User: Which surface does my minibinder cover on its target, a rhodanese domain-containing protein from Calditrichota?

Target: MQTRDVLTEKRLWELEEMVAEISPEELKRKMDEGEIFHLVEVSNQNDYNSGHLPGALFIPMSKLIDEANKRFQKFEQIVIYTVESNSSAGLFAVRKLQRDGFSNVMWLKEGKAGWKNAGYPLESEKIETETSDS

Starting binder, 78 residues: QPPSSMSEADAELLLDLYDEFFEQRIRELRRRNPELSAPPPPPPPPSLEEEEENAINNIYMGGMPDFIRYADEFYRQQ

A model of the two together, with the target as the first chain:
């Protein structure tokens, strides 16, 4: 079914091909090796407080461009993630940064959920208290 | 990189639609909750600023299904 009901979904898939991605494994390696980069959670405060990737900054979508310009140089590596895997909100966060001239932005497409599924820890284990395994 | 059928112009249009949709929803939020965005009296309590920020971010984080329907309607009219 080439579906009229999914026209935008197809365009979102095509947009994903225009952004650089980083896997949870590669991100973990960068952390373990002490590489310098900026890790940004685009979400809400409650999500961030309940658990976030080690070293992540919280920047709300509404402030993303202003905070990025205050905090980062255009050439610096920035990794963007959201809560759910494959959330288009993360994709648009990357595109908004690219439009503003940030040239080294990557998307952790798997998000916080994918990071947990890969077995990696979060900071602030208060997020659910029942992050049982995984 | 493989040929995306999306041009840079198409990518910009999609981002413009995204911005237009969410800016409209933020304006609606502010219209319904004028106390959150009133010009400053003495500095509002920090919790009020955080409340508006959270509400705006919830719009972004939860609004993708509605955005997709909005964009589908736009593209159907093309």
């Amino acid at each position: 079914m080439q579906t009229r009901d999914v026209l935008t979904e197809k365009r979102l898939w095509e947009l994903e091909e225009m952004v650089a991605e980083i896997s949870p494994e590669e991100l973990k390696r960068k952390m373990d090796e002490g590489e310098i980069f900026h890790l940004v959670e685009v979400s809400n405060q409650n999500d961030y407080n309940s658990g976030h990737l080690p070293g992540a900054l919280f920047i709300p979508m509404s402030k993303l461009i202003d905070e990025a310009n205050k905090r980062f140089q255009k050439f610096e590596q920035i990794v963007i993630y959201t809560v759910e895997s494959n959330s288009s909100a993360g994709l648009f966060a990357v595109r908004k940064l690219q439009r503003d001239g940030f040239s080294n932005v990557m998307w952790l497409k798997e998000g916080k959920a994918g990071w947990k599924n890969a077995g990696y820890p979060l900071e602030s284990e208060k997020i659910e208290t029942e992050t049982s395994d995984s | 990189q493989p040929p995306s059928s999306m041009s840079e112009a198409d990518a910009e249009l999609l981002l413009d639609l995204y911005d237009e949709f969410f800016e409209q929803r933020i304006r609606e939020l502010r219209r319904r909750n004028p106390e959150l965005s009133a010009p400053p009296p003495p500095p509002p309590p920090p919790s009020l600023e955080e409340e508006e920020e959270n509400a705006i971010n919830n719009i972004y984080m939860g609004g993708m299904p509605d955005f997709i329907r909005y964009a589908d309607e736009f593209y159907r009219q093309q």

Model: It covers two helical stretches and neighboring loops. The binder's opening loop and first helix lie against target Arg11, Leu15, Met18 and Phe92 and a basic patch of Arg95, Lys96 and Arg99. Its second helix runs from the target loops around Asn44 and Ser62, past Phe92, to Thr8. All structures and binding effects here are computed, not measured.

User: Are methionine in place of Leu15, proline in place of Tyr60 and methionine in place of Arg76 in the binder harmful or helpful to the complex?

Model: Harmful, by prediction. Binder Leu15 rests against the basic patch, Tyr60 meets target Met61 and Ser62, and Arg76 grazes target Arg4. The variant cannot be placed reliably, so its contacts are unknown. Proline may disrupt the second helix, but its effect is not isolated.

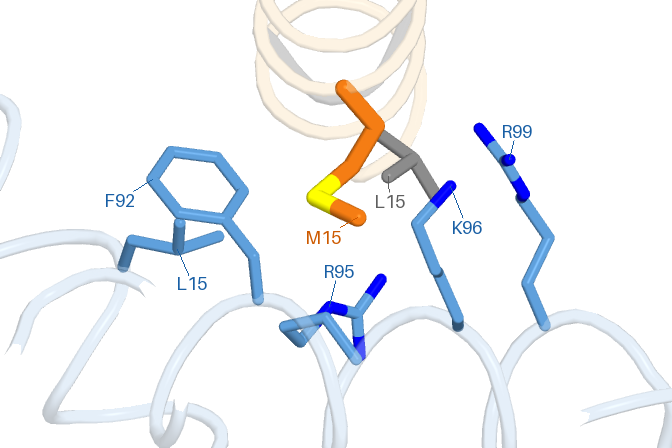
Methionine in place of binder Leu15 near target Arg95, Lys96 and Arg99, with the old side chain gray, the new one orange and target residues blue. In every panel, a dashed line is a polar contact in that particular model; the description keeps to bonds found in a majority of the models.

User: Evaluate serine in place of Asn57: better binder, worse binder, or equivalent?

Model: A better predicted binder, and the new baseline. In the second helix, asparagine touches target Pro60 and hydrogen-bonds to the backbone of target Met61. Serine instead bonds to the backbone of target Ser43 and leans on Asn44, suggesting that a short polar group suits that loop. The gain comes despite binder Met61 losing contact with target Met61, and binder Met64 with target Phe92.

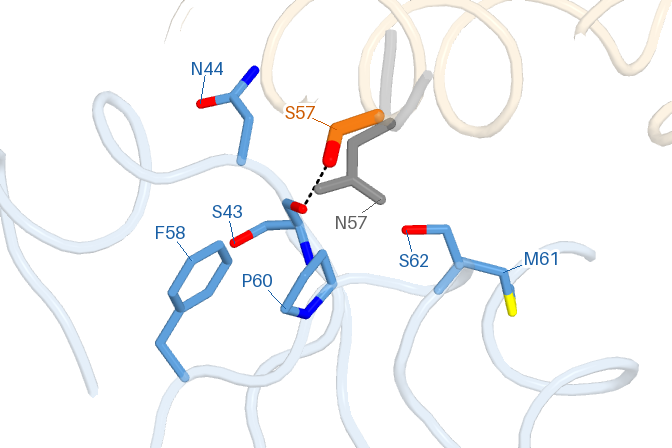
Serine in place of binder Asn57, with target Ser43, Asn44, Pro60 and Met61.

User: I need a binder at least as good as the baseline. Does glycine in place of Ser5 with arginine in place of Glu20 clear that bar?

Model: No, it is predicted to fall far short, with no dependable binding arrangement. Glycine removes the loop hydroxyl that can hydrogen-bond to target Glu14. Binder Glu20, in the first helix, has no lasting target contact, though reversing its charge might weaken attraction to the basic patch.

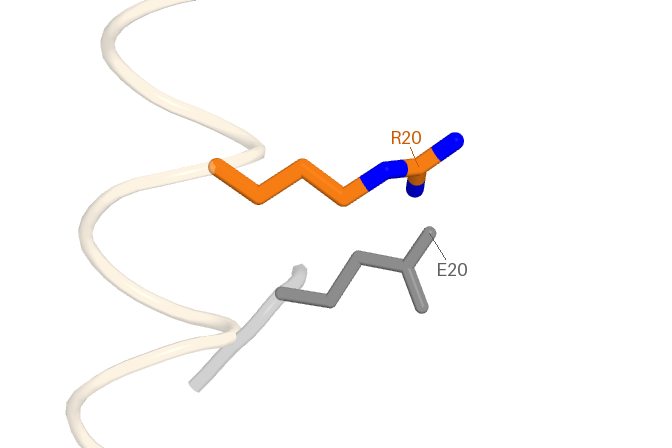
Arginine in place of binder Glu20, overlaid on the baseline pose, with no target residue close enough to draw.

User: Alanine in place of Ser5, proline in place of Glu8 and threonine in place of Tyr18: keep or toss, binding-wise?

Model: Toss; predicted binding worsens sharply. Beyond Ser5's hydrogen bond, the baseline has first-helix Glu8 touching target Met18 and pairing with Arg95, while binder Tyr18 lies against target Phe92. The variant's placement is uncertain. Losing a charge, losing an aromatic ring and constraining the backbone could each contribute.

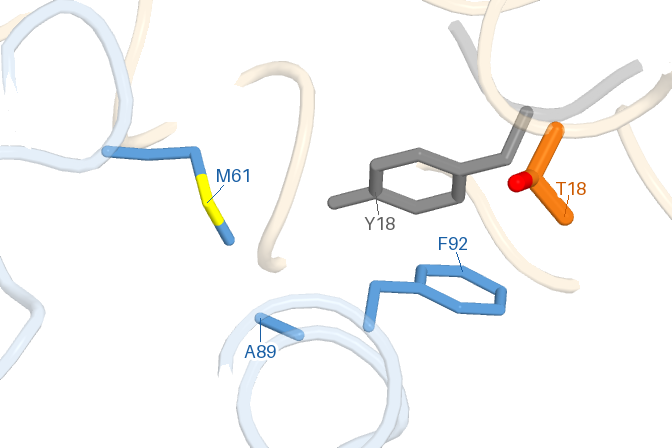
Threonine in place of binder Tyr18, with target Met61, Ala89 and Phe92.

User: Are isoleucine in place of Glu12 and tyrosine in place of Phe67 harmful or helpful?

Model: Very harmful in the prediction, which yields no trustworthy complex. Isoleucine cannot keep Glu12's salt bridge from the first helix to target Arg95. Tyrosine adds a hydroxyl where the second helix meets target Phe92, and burying it may be costly.

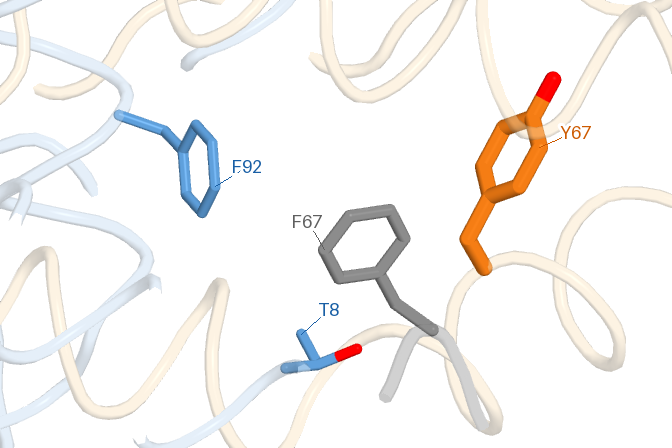
Tyrosine in place of binder Phe67, overlaid on the baseline pose, with target Thr8 and Phe92.

User: Evaluate phenylalanine in place of Leu14, methionine in place of Asp19 and asparagine in place of Glu53: better, worse, or equivalent?

Model: A far worse predicted binder. In the first helix, Leu14 nestles against target Arg11, Leu15 and Phe92, and Asp19 pairs with target Lys96 and Arg99. In the second, Glu53 touches target Pro60 and Lys63 and hydrogen-bonds to Ser62. The new contacts are unresolved, but crowding and the loss of two acids are plausible causes.

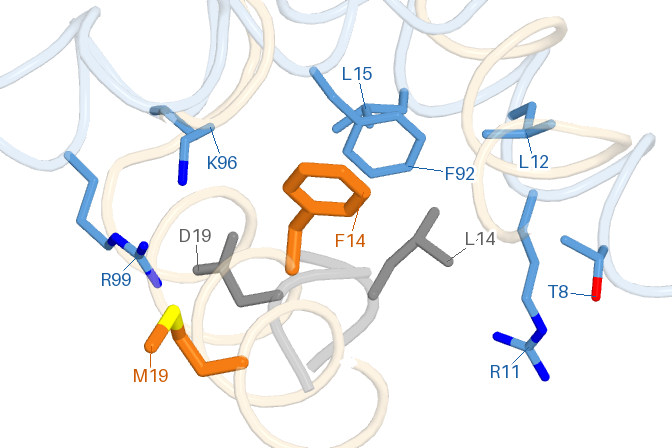
Phenylalanine in place of binder Leu14 and methionine in place of Asp19, overlaid on the baseline pose, with target Arg11, Phe92, Lys96 and Arg99.

User: Does tyrosine in place of Ser5 with tryptophan in place of Met61 at least match the baseline?

Model: No, its predicted binding falls short. Tyrosine trades the hydrogen bond to target Glu14 for packing against Glu14 and Glu17. Tryptophan, in the second helix, keeps methionine's contacts with target Val42 and Ser43 and adds Thr82 and Ala89. However, binder Asn58 loses its hydrogen bond to target Asn44, and binder Tyr60 leaves target Ser62. The added bulk may displace useful neighbors.

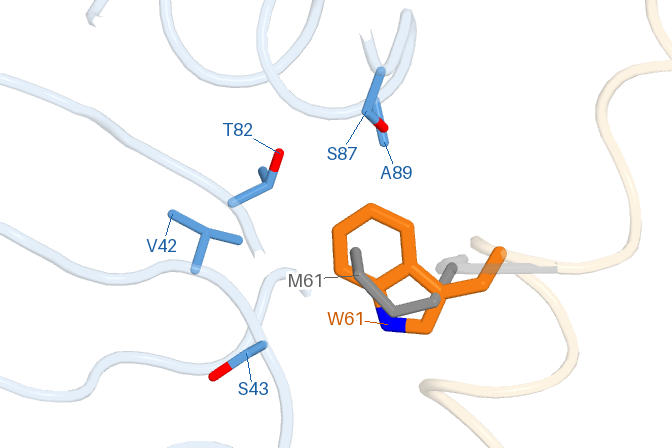
Tryptophan in place of binder Met61, with target Val42, Ser43, Thr82 and Ala89.

User: Glycine in place of Ser5, arginine in place of Glu35 and leucine in place of Met61: keep or toss?

Model: Keep; predicted binding improves, and all three enter the baseline. Leucine sits against target Ser43 and Asn44 rather than Val42 and Ser43, perhaps fitting this loop more compactly. Glycine gives up the bond to target Glu14 and only brushes Glu17, while binder loop position 35 has no persistent contact either way. No single mutation earns the credit, but glycine's presence here casts suspicion on its earlier partner, arginine in place of Glu20.

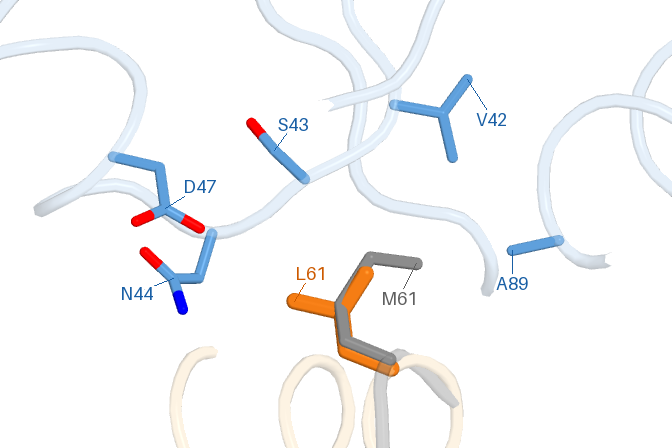
Leucine in place of binder Met61, with target Val42, Ser43 and Asn44.

User: Is alanine in place of Leu14 harmful or helpful to the complex?

Model: Very harmful, as modelled. Leucine spans target Arg11 and Phe92, and with alanine no convincing placement emerges. A methyl group probably cannot fill that space. Together with the phenylalanine variant, this suggests that size and shape both matter here.

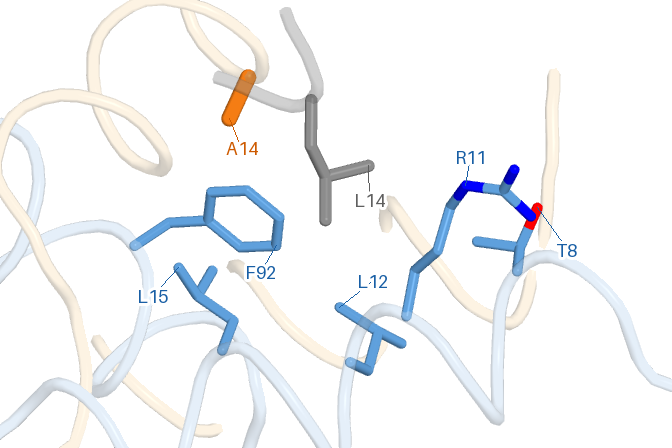
Alanine in place of binder Leu14, overlaid on the baseline pose, with target Arg11, Leu15 and Phe92.

User: Evaluate glycine in place of Ser4 with valine in place of Asp19: better, worse, or equivalent?

Model: Far worse by prediction, with the bound geometry unclear. Ser4, in the opening loop, hydrogen-bonds to the backbone of target Glu14, and binder Asp19 forms salt bridges with target Lys96 and Arg99. Neither new side chain can do the same. Both variants lacking Asp19 fare badly, which suggests its charge matters, although neither isolates it.

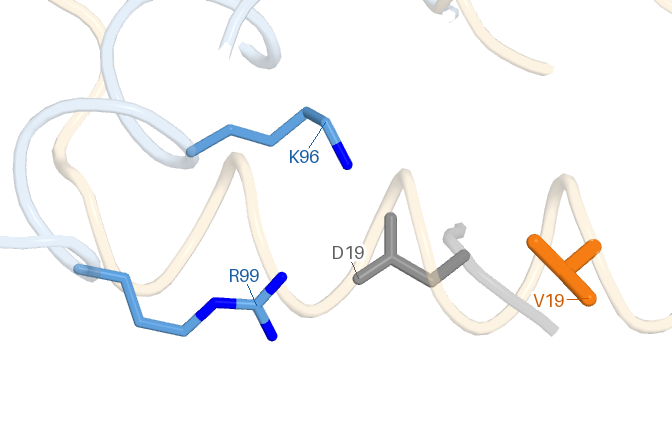
Valine in place of binder Asp19, overlaid on the baseline pose, with target Lys96 and Arg99.

User: I need to match the baseline or beat it. Does leucine in place of Phe67 clear that bar?

Model: No, it is expected to fall far short. Leucine still touches target Phe92, and binder Met64 even regains contact with that ring, so the contacts do not explain the loss. An aromatic partner may suit Phe92 better.

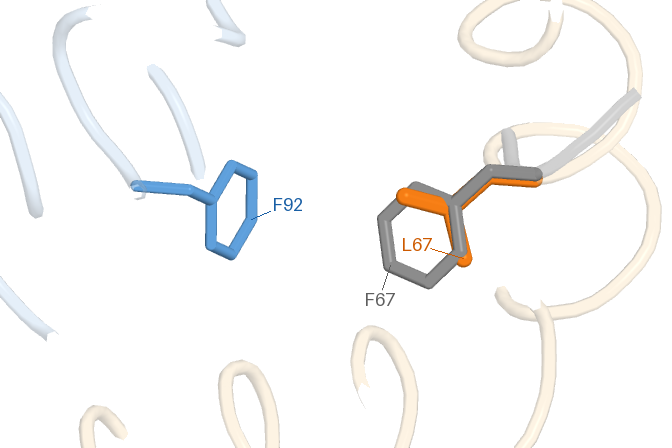
Leucine in place of binder Phe67, with target Phe92.

User: Leucine in place of Met6, isoleucine in place of Glu53 and proline in place of Ala71: keep or toss?

Model: Toss; computed binding worsens greatly, and the new contacts cannot be assigned. Met6, in the opening loop, lies across target Arg11, Glu14, Leu15 and Met18. Isoleucine cannot make Glu53's hydrogen bond to target Ser62, and proline may bend the second helix where Ala71 meets target Thr8.

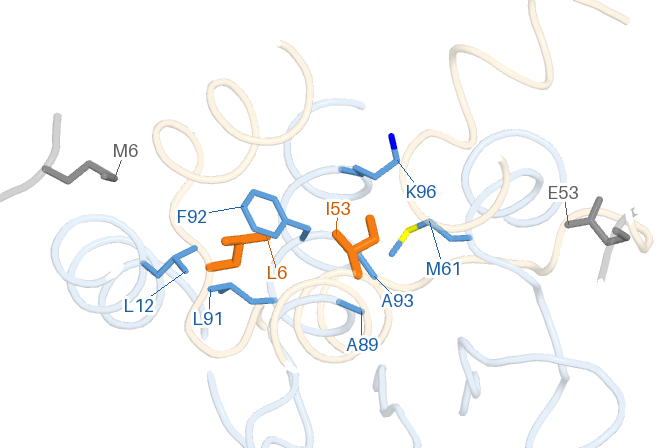
Leucine in place of binder Met6 and isoleucine in place of Glu53, overlaid on the baseline pose, with target Leu12, Met61, Phe92 and Lys96.

User: Are methionine in place of Leu15, phenylalanine in place of Glu53 and asparagine in place of Ser57 harmful or helpful?

Model: Predicted to be very harmful, leaving no credible docking. In the baseline, binder Leu15 contacts target Phe92 and the basic patch, Glu53 bonds to target Ser62, and Ser57 touches target Asn44. Undoing the favorable serine mutation and losing Glu53's hydrogen bond could both hurt, and methionine's share is unknown.

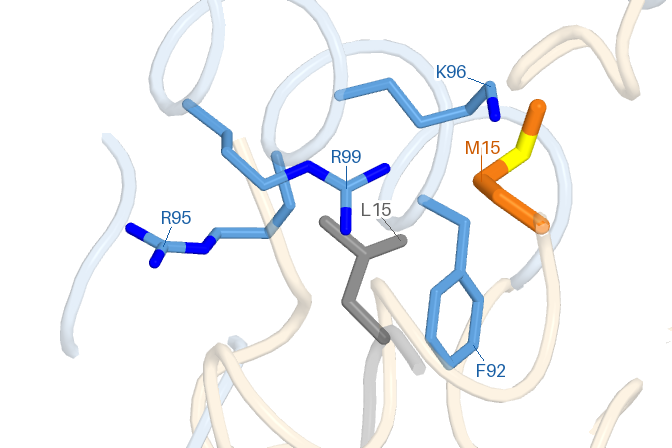
Methionine in place of binder Leu15, overlaid on the baseline pose, with target Phe92, Arg95, Lys96 and Arg99.

User: Evaluate aspartate in place of Glu12 with valine in place of Ile68: better, worse, or equivalent?

Model: A better predicted binder, so both join the baseline. Glu12 has no stable target partner by this stage, whereas aspartate forms a salt bridge with target Arg95, perhaps because the shorter chain positions its charge better. In the second helix, valine keeps isoleucine's contact with target Thr8 but loses Leu12. Binder Ser4 also gains a hydrogen bond to target Glu17. Either mutation could drive the improvement.

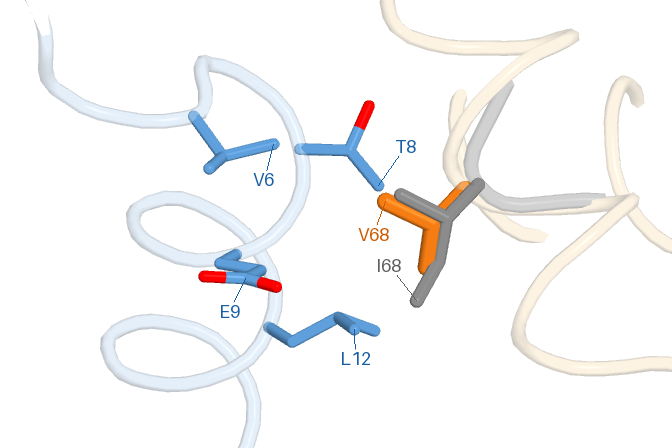
Valine in place of binder Ile68, with target Thr8 and Leu12.

User: Is a variant with leucine in place of Met6, glycine in place of Pro41 and histidine in place of Leu48 at least as good as the baseline?

Model: Yes, it is predicted to surpass it, and all three carry forward. Leucine keeps methionine's contacts with target Arg11, Glu14, Leu15 and Met18. Binder positions 41, in a loop, and 48, in the second helix, make no sustained target contact before or after, and Ser4 loses its bond to target Glu17. The contacts leave the gain unexplained, though the earlier variant with Leu6 probably suffers from its other mutations.

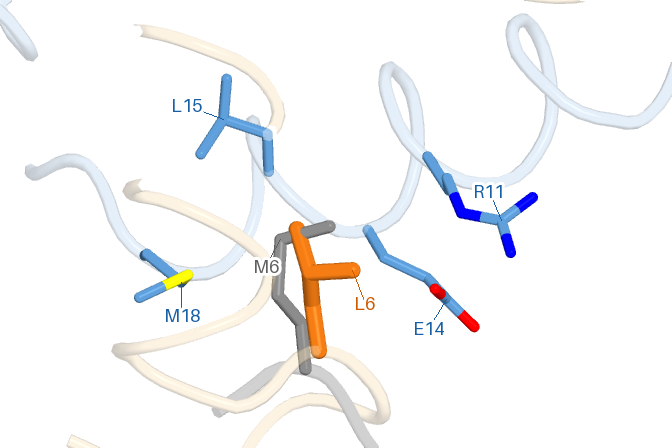
Leucine in place of binder Met6, with target Arg11, Glu14, Leu15 and Met18.

User: Glutamate in place of Asp10, histidine in place of Pro39 and arginine in place of Gln77: keep or toss?

Model: Either. Predicted binding is about the same, so the baseline stays. These positions lie in the first helix, connecting loop and second helix, respectively. None engages the target consistently with either side chain, which may explain the tolerance.

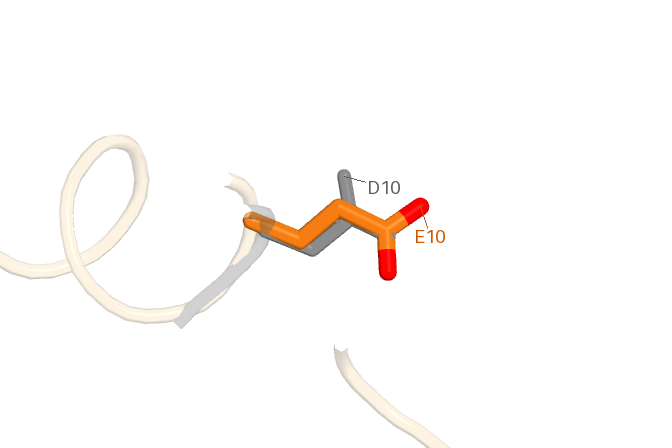
Glutamate in place of binder Asp10, with no target residue close enough to draw.

User: Which design comes out best, and what does this target want from a binder?

Model: The best carries Gly5, Leu6, Asp12, Arg35, Gly41, His48, Ser57, Leu61 and Val68. It is predicted to bind far better than the start, with a confidently modelled interface.

Final binder: QPPSGLSEADADLLLDLYDEFFEQRIRELRRRNPRLSAPPGPPPPPSHEEEEENAISNIYLGGMPDFVRYADEFYRQQ

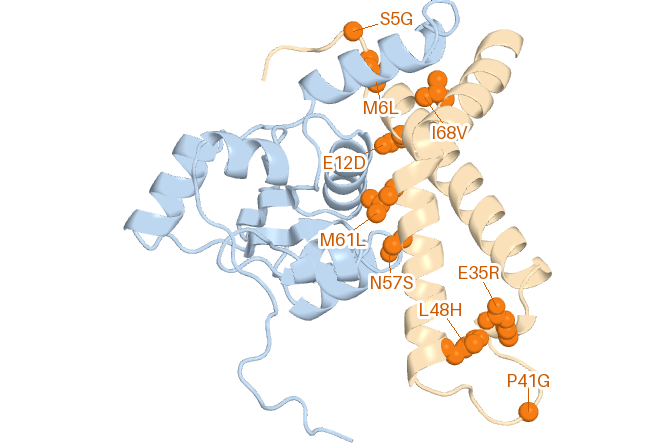
The whole final complex, with the target pale blue, the binder pale orange and side chains that differ from the start as orange spheres.

The predictions favor a hydrophobic center around target Phe92, formed by binder Leu14, Tyr18, Met64 and Phe67. Single mutations support leucine's bulk at 14 and an aromatic ring at 67. Beside this, binder Leu6 and Ala11 cover target Met18, while acids at binder positions 8, 12, 16 and 19 surround Leu15 and pair with the target's basic patch.

Along the second helix, they favor a small polar serine at 57 and, less certainly, a compact leucine at 61, both beside target Asn44. Binder Glu53, Asn58 and Asp72 supply hydrogen bonds to target Ser62, Asn44 and Thr8, respectively.

The predictions argue most directly against shrinking binder Leu14 or removing the ring of Phe67. Combined mutations also suggest avoiding proline in the helices, tryptophan at 61, positive charge at 20, and the loss of Asp19 or Glu53.